Substitutions in a minibinder against a Streptomyces thioesterase domain-containing protein

The target was a thioesterase domain-containing protein from Streptomyces, possibly a single domain of it.

Target sequence: MSTSLRAGGPVGVHRTRIEWIDTDAAGIYHNGTVVRFVEAAEASLMHGLGLHDYFPVAPRVRYEVDFEAPLFFGQDVCAVVEPVRIGTTSMTFDFEVWGEEFRGRPRRRAAHGRYVTVHIGGDHHGGAASAPWPTEWVAALTGPVGSPQDRPAYSLE

Starting binder sequence: SEKLDAPIKITFDFIDPETGEIRMRMTFLNPFAKDRDELEKLLESLREEFERSSPDDLRIEYSVKPS

Co-folded model of the target and the binder:
């Protein structure tokens, strides 16, 4: 059984700033850094829903990132993650990473993409087995959207 | 250095060495690389990061293709 989510579901938001450790020698952020921001936004989502046991049982199995613009040392960043499909044993998330206005450059989307997590449960003998998500987790992720504070402008469609 | 004008797709497969199954696939579309030298540096940087952060027993393979 699977549940498709529609617009207006819960979102995760992570706001940060590009630090020097995030950049190459020219001050442009490393492409891999985007994954860290997206995972922080996912953590914000799950924490806000009280789903504190999610991460240890939900490894990523597919991850796609489309890079559109660089980010620079000292630039503010906003990452947004939205669940868009809940399968019986998997979840699919859309994400966007935005660079805020910086040194005369207007706010711009730096990257967007999609990833899939799988619920690991049961006996690991003979390999990891997938398991249905707890029904209360599905209910939390499909419930009505609360009033998001400081919801960023973004374009997940 | 040779300029890269075409869109690029990099795919990293994380492979279970005992079963040969792909446990995770990460795809980067249009990464920041203006020429071949920057692309090679990007590939090595990503591979090193993934080897450091991924489970020790997975084999990492990558490919570069036009997107």
């Amino acid at each position: 059984m699977s549940t498709s989510l529609r617009a207006g579901g819960p979102v995760g938001v992570h706001r940060t700033r590009i630090e020097w450790i995030d950049t190459d020698a020219a001050g442009i952020y490393h492409n891999g850094t985007v994954v860290r921001f997206v995972e922080a936004a996912e953590a914000s989502l799950m924490h806000g829903l009280g789903l504190h046991d999610y991460f240890p049982v939900a490894p990523r199995v597919r991850y796609e990132v489309d890079f559109e613009a660089p980010l620079f040392f000292g630039q503010d960043v906003c990452a947004v993650v939205e669940p868009v499909r809940i399968g019986t044993t998997s979840m699919t998330f859309d994400f966007e990473v935005w660079g805020e206005e910086f040194r005369g450059r207007p706010r711009r989307r730096a990257a967007h993409g999609r990833y899939v997590t799988v619920h690991i449960g049961g006996d690991h003998h003979g390999g990891a087995a997938s398991a249905p998500w707890p029904t209360e987790w599905v209910a939390a992720l499909t419930g009505p959207v609360g009033s998001p504070q400081d919801r960023p402008a973004y374009s997940l469609e | 250095s040779e300029k890269l004008d075409a869109p690029i797709k990099i795919t990293f497969d994380f492979i279970d060495p005992e079963t040969g199954e792909i446990r995770m696939r990460m795809t980067f579309l249009n990464p920041f690389a203006k020429d071949r030298d920057e692309l090679e540096k990007l590939l090595e940087s990503l591979r090193e990061e993934f080897e450091r952060s991924s489970p020790d027993d997975l084999r990492i393979e990558y490919s570069v293709k036009p997107s």

All structures and outcomes here were computed, and none was checked by experiment.

The first mutant put glutamate in place of the binder's Ile22, Met24 and Arg25, and tyrosine in place of Thr27. Of the two designs, the starting one was by far the better predicted binder. Originally, binder residues 24, 25 and 27 lay along the target strand from Val61 to Val65, whereas the mutant could not be placed reliably. Added negative charge may have disturbed this pairing, though no single substitution could be blamed.

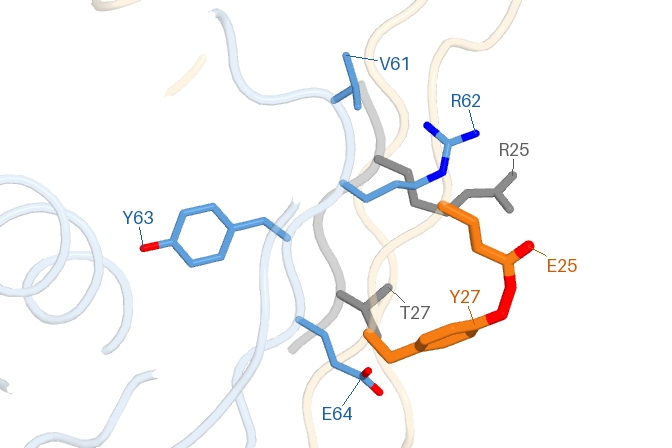
Tyrosine for Thr27 and glutamate for Arg25, laid onto the earlier pose, with old side chains gray, new ones orange and target Val61 to Glu64 blue. Here and below, any dashes link polar atoms that lie close in one sampled model; the text goes by what most predictions agree on, which may be fewer bonds.

With leucine in place of the binder's Asn30, the modelled complex was likely looser than the starting one. The asparagine had hydrogen-bonded to target Asp66, while the mutant found no dependable position. This loop may have preferred a small polar residue.

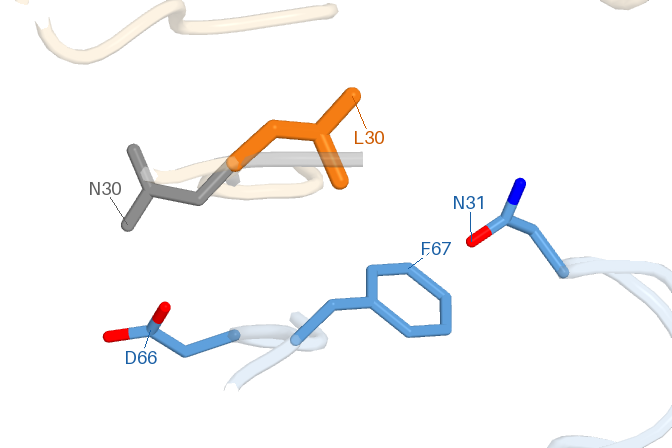
Leucine for Asn30, laid onto the earlier pose near target Asn31, Asp66 and Phe67.

With valine in place of the binder's Ser45, the predicted association seemed to improve. The serine had made no lasting contact from its helix, but valine rested against target His30, probably adding useful packing. This mutant became the best design so far.

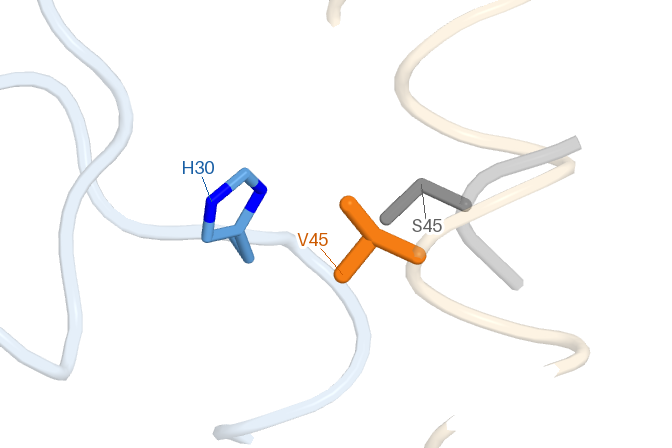
Valine for Ser45 beside target His30.

Next came leucine in place of the binder's Met24. Neither this mutant nor the best design so far was predicted to bind better. Leucine kept the contact with target Val61 and also reached Arg60, apparently to little effect, so methionine stayed.

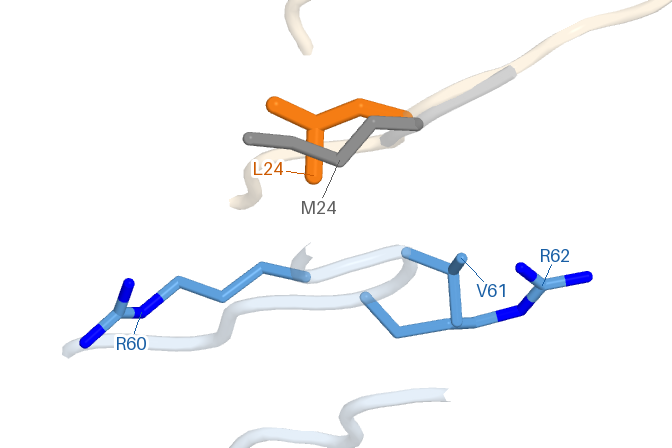
Leucine for Met24 beside target Arg60, Val61 and Arg62.

A combined mutant had leucine in place of Met24, isoleucine in place of Thr27, and arginine in place of both Leu29 and Val45. Its complex was predicted to be tighter, and all four were carried forward. Where binder Leu29 had simply lain against target Glu64 and Asp66, arginine formed salt bridges with both and kept the backbone hydrogen bonds. Binder Leu24 spanned target Arg60 to Arg62, binder Ile27 preserved threonine's contacts, and binder Arg45 added a hydrogen bond to target His30. The bond from binder Asn30 to target Asp66 disappeared, so it was evidently dispensable. Matching the acidic pair with a positive charge plausibly helped, but its share was not isolated.

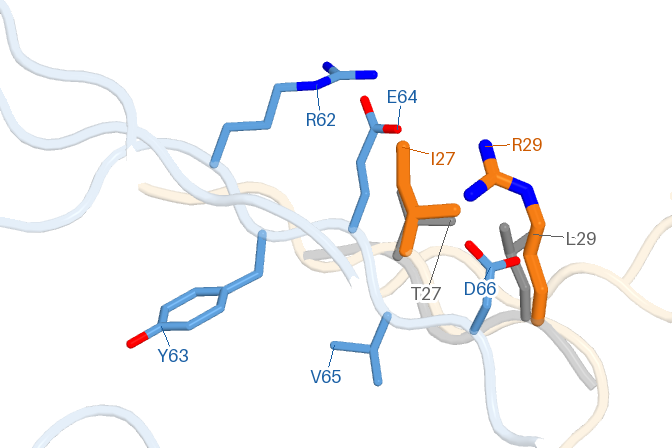
Arginine for Leu29 and isoleucine for Thr27 along target Arg62 to Asp66.

With asparagine in place of Leu24, histidine in place of Phe28, glycine in place of Arg29 and methionine in place of Asn30, the binder's predicted association deteriorated sharply. No convincing arrangement emerged, and the set was dropped. Among other things, it removed the salt-bridging arginine and the phenyl ring that had covered target Gly32, Val65 and Phe67; either loss could have mattered.

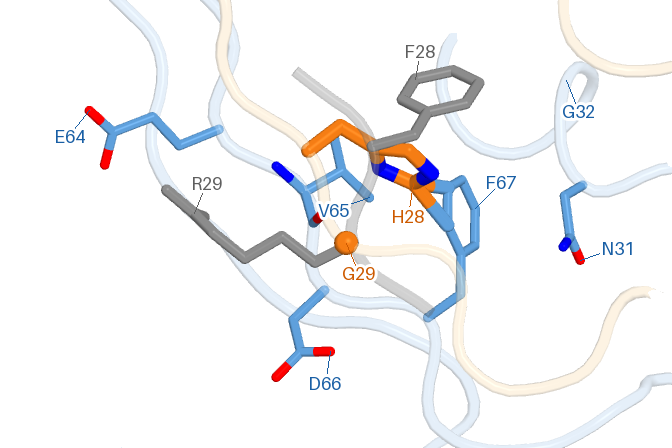
Histidine for Phe28 and glycine for Arg29 near target Asn31, Gly32 and Glu64 to Phe67.

Another mutant carried threonine in place of Leu24, phenylalanine in place of Arg29, arginine in place of Phe32 and lysine in place of Arg45. The best design so far remained much the better predicted binder. The mutant sat elsewhere, its Phe29 against target Val13 and Arg15 and its Arg32 in a salt bridge with target Glu19. These contacts apparently could not replace the original site, where binder Phe32 had lain on target Tyr29 and Phe67 to Pro70.

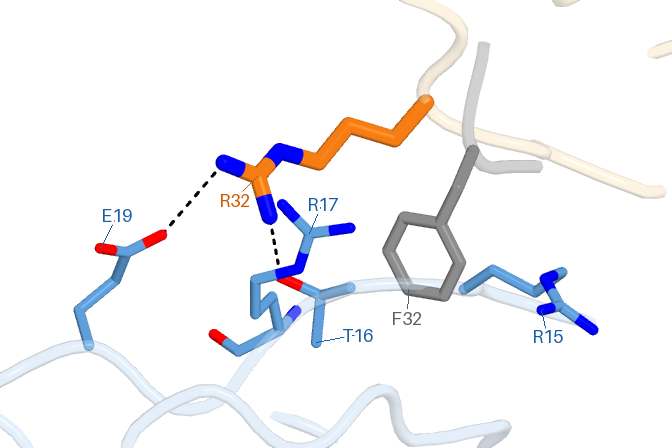
Arginine for Phe32 near target Arg15, Thr16, Arg17 and Glu19, with the old binder laid onto the new pose.

With leucine in place of the binder's Phe32, the modelled complex was likely no different in strength. Leucine lost target Glu68 but still touched Tyr29, Phe67, Ala69 and Pro70, and its backbone bonded to target Asn31. A nonaromatic hydrophobic residue thus seemed sufficient, though phenylalanine was retained.

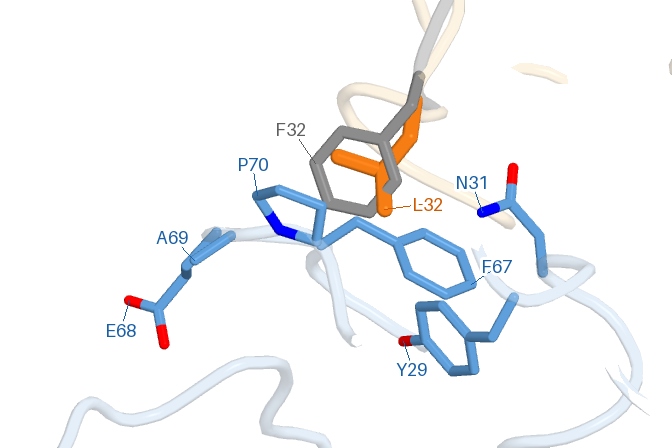
Leucine for Phe32 beside target Tyr29, Asn31 and Phe67 to Pro70.

With glutamate in place of the binder's Met26, the predicted association seemed to weaken, and methionine stayed. It had nestled against target Val35 and Tyr63; glutamate kept Tyr63 but traded Val35 for a salt bridge with target Arg60. Binder Leu24 and Phe28 also lost some packing. The charge pair probably did not repay the lost hydrophobic contact.

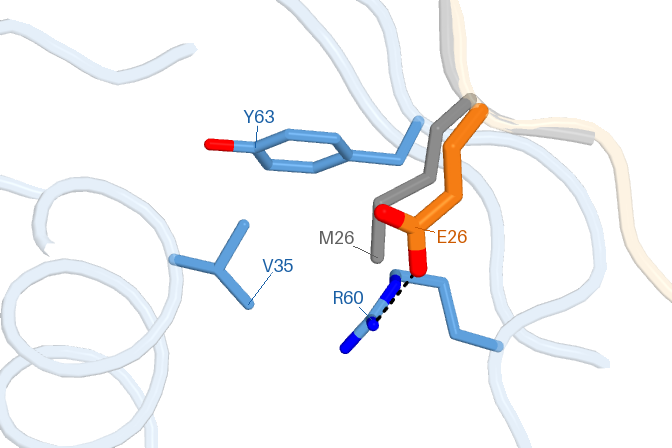
Glutamate for Met26 among target Val35, Arg60 and Tyr63.

Valine in place of the binder's Ile27 gave a mutant predicted to bind neither better nor worse than the best design so far. Both beta-branched residues touched target Glu64 and made backbone hydrogen bonds with Tyr63 and Val65. Isoleucine was kept, although its extra carbon seemed unimportant.

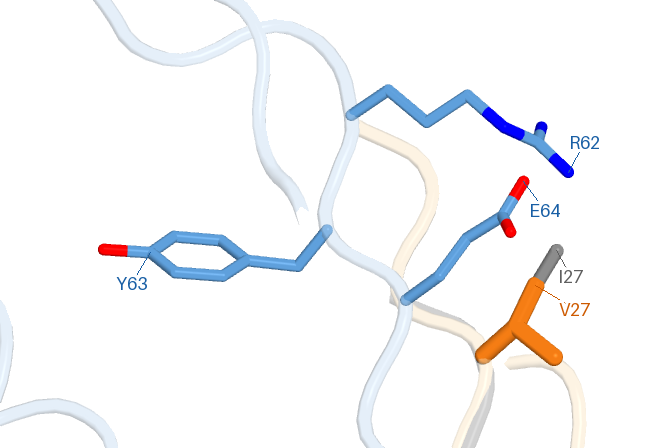
Valine for Ile27 beside target Arg62, Tyr63 and Glu64.

With glutamine in place of the binder's Met26, the complex was expected to be looser, and the substitution was discarded. Glutamine reached target Tyr63 but not Val35. Since neutral glutamine and charged glutamate both fell short, polarity was the likelier problem than charge alone.

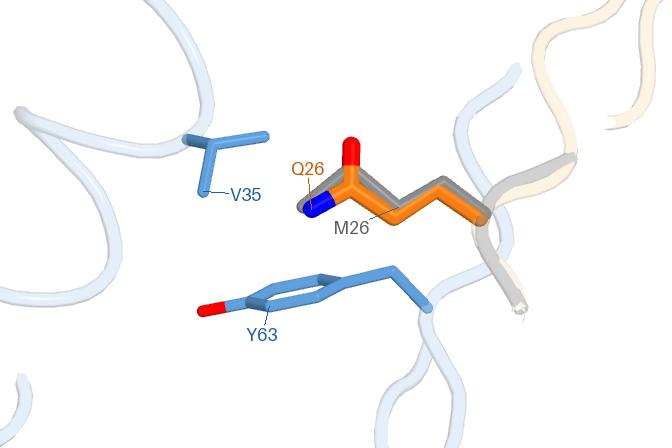
Glutamine for Met26 beside target Val35 and Tyr63.

With tyrosine in place of the binder's Phe50, the computed association seemed to hold. This helix position had made no steady contact, and tyrosine only grazed target Gly32, presumably too lightly to matter. Phenylalanine remained.

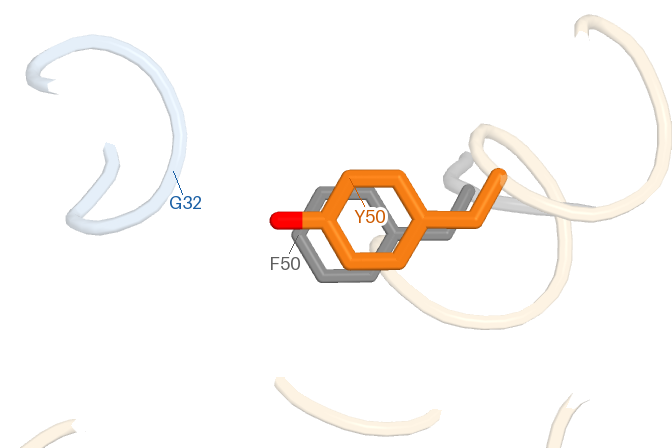
Tyrosine for Phe50 near target Gly32.

Aspartate was then put in place of the binder's Leu42. This mutant was the better predicted binder and became the best design so far. Leucine had touched target Asn31, whereas aspartate had no regular partner, so its own contacts did not explain the gain. Elsewhere, binder Leu46 met target Gly32, and binder Arg25 was no longer close to the like charge of target Arg62, suggesting a small, favorable readjustment.

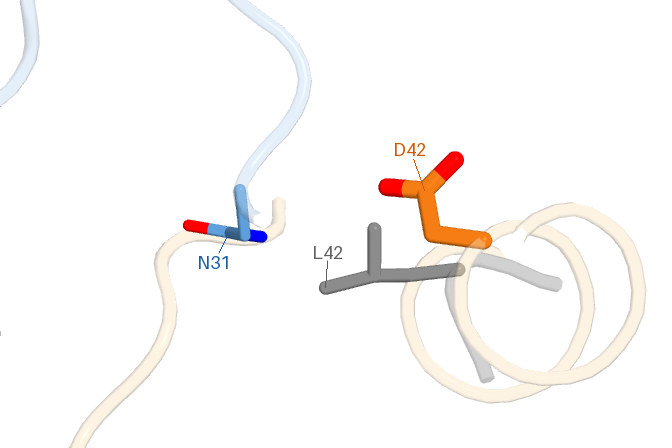
Aspartate for Leu42 near target Asn31.

With glutamate in place of the binder's Pro31, the modelled complex was about as tight as before, and proline stayed. Proline had rested on target Asn31 and Phe67. Glutamate gained a backbone hydrogen bond to Phe67 but brought its negative charge near target Asp66. These effects, along with contacts gained and lost elsewhere, may have cancelled out.

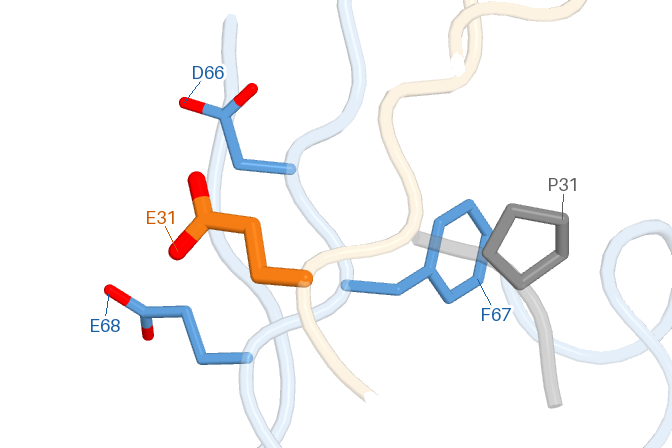
Glutamate for Pro31 near target Asp66, Phe67 and Glu68, with the old binder laid onto the new pose.

With proline in place of Arg25, threonine in place of Ile27, leucine in place of Arg29 and serine in place of Arg45, the binder's predicted association worsened greatly, and none was kept. Proline, which has no amide hydrogen, lost the backbone bond to target Val61. The other three restored starting residues, giving up the salt bridges to target Glu64 and Asp66 and the contact with His30. The damage may well have been shared.

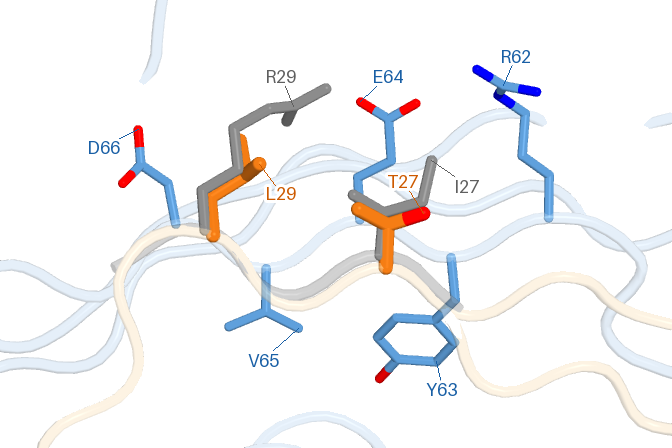
Leucine for Arg29 and threonine for Ile27 along target Arg62 to Asp66.

Glycine in place of the binder's Ile27 left the best design so far as the better predicted binder. The backbone bonds survived, but target Glu64 lost both its packing with this position and its salt bridge to binder Arg29. New contacts from binder Lys3 and Lys9 to target Phe67 and Glu64, respectively, did not compensate. Flexible glycine may also have made the strand less stable.

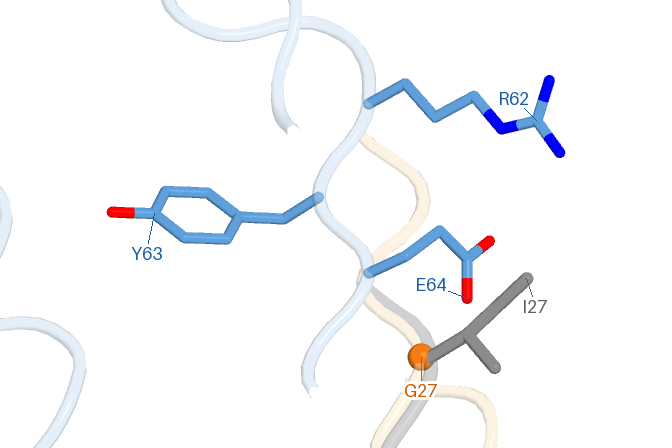
Glycine for Ile27 beside target Arg62, Tyr63 and Glu64.

With tyrosine in place of the binder's Phe32, the complex was predicted to be no tighter or looser, and phenylalanine stayed. Tyrosine kept target Pro70 and the backbone bond to Asn31, while exchanging target Phe67, Glu68 and Ala69 for Ile28. This patch seemed to accept more than one way of packing.

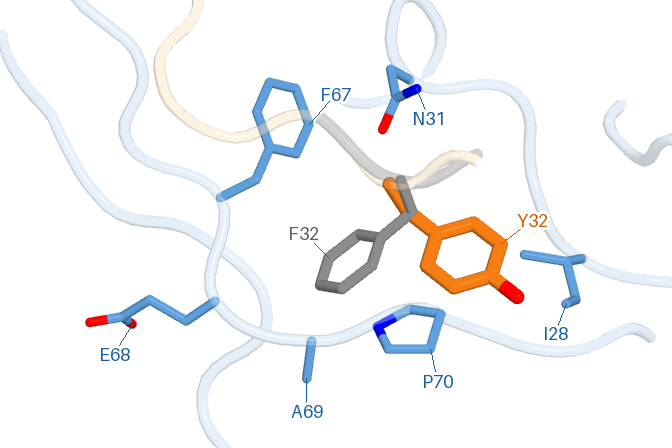
Tyrosine for Phe32 near target Ile28, Asn31 and Phe67 to Pro70.

The best design overall differed from the start by Leu24, Ile27, Arg29, Asp42 and Arg45, and was predicted to bind far better, with a confidently modelled interface.

Final binder sequence: SEKLDAPIKITFDFIDPETGEIRLRMIFRNPFAKDRDELEKDLERLREEFERSSPDDLRIEYSVKPS

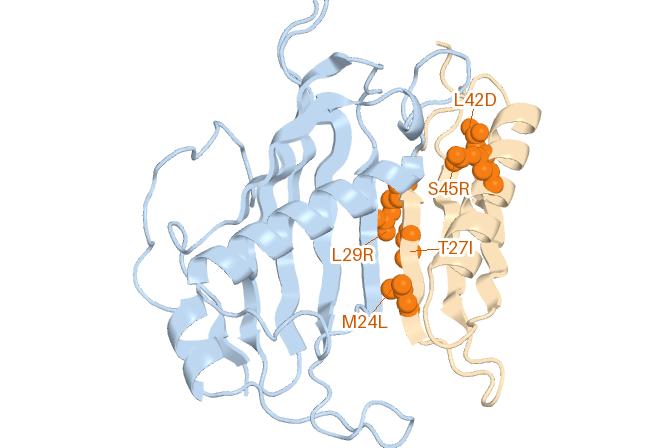
The final complex, with the target pale blue, the binder pale orange and side chains that differ from the start as orange spheres.

The predictions favored a binder strand whose residues 25, 27 and 29 paired, backbone to backbone, with target Val61, Tyr63, Val65 and Phe67. Along that strand they favored leucine or methionine at 24, hydrophobic methionine at 26 and a beta-branched residue at 27. The best designs also had Phe28 against target Val65 and Phe67, and Arg29 facing target Glu64 and Asp66, though neither position was changed alone.

Beyond the strand, the predictions accepted phenylalanine, leucine or tyrosine at binder position 32, preferred aspartate to leucine at 42, and favored a side chain at 45 that reached target His30. They argued against polar residues at 26, glycine at 27 and leucine at 30, and against combinations that broke the strand pairing or stripped away its hydrophobic and charged contacts.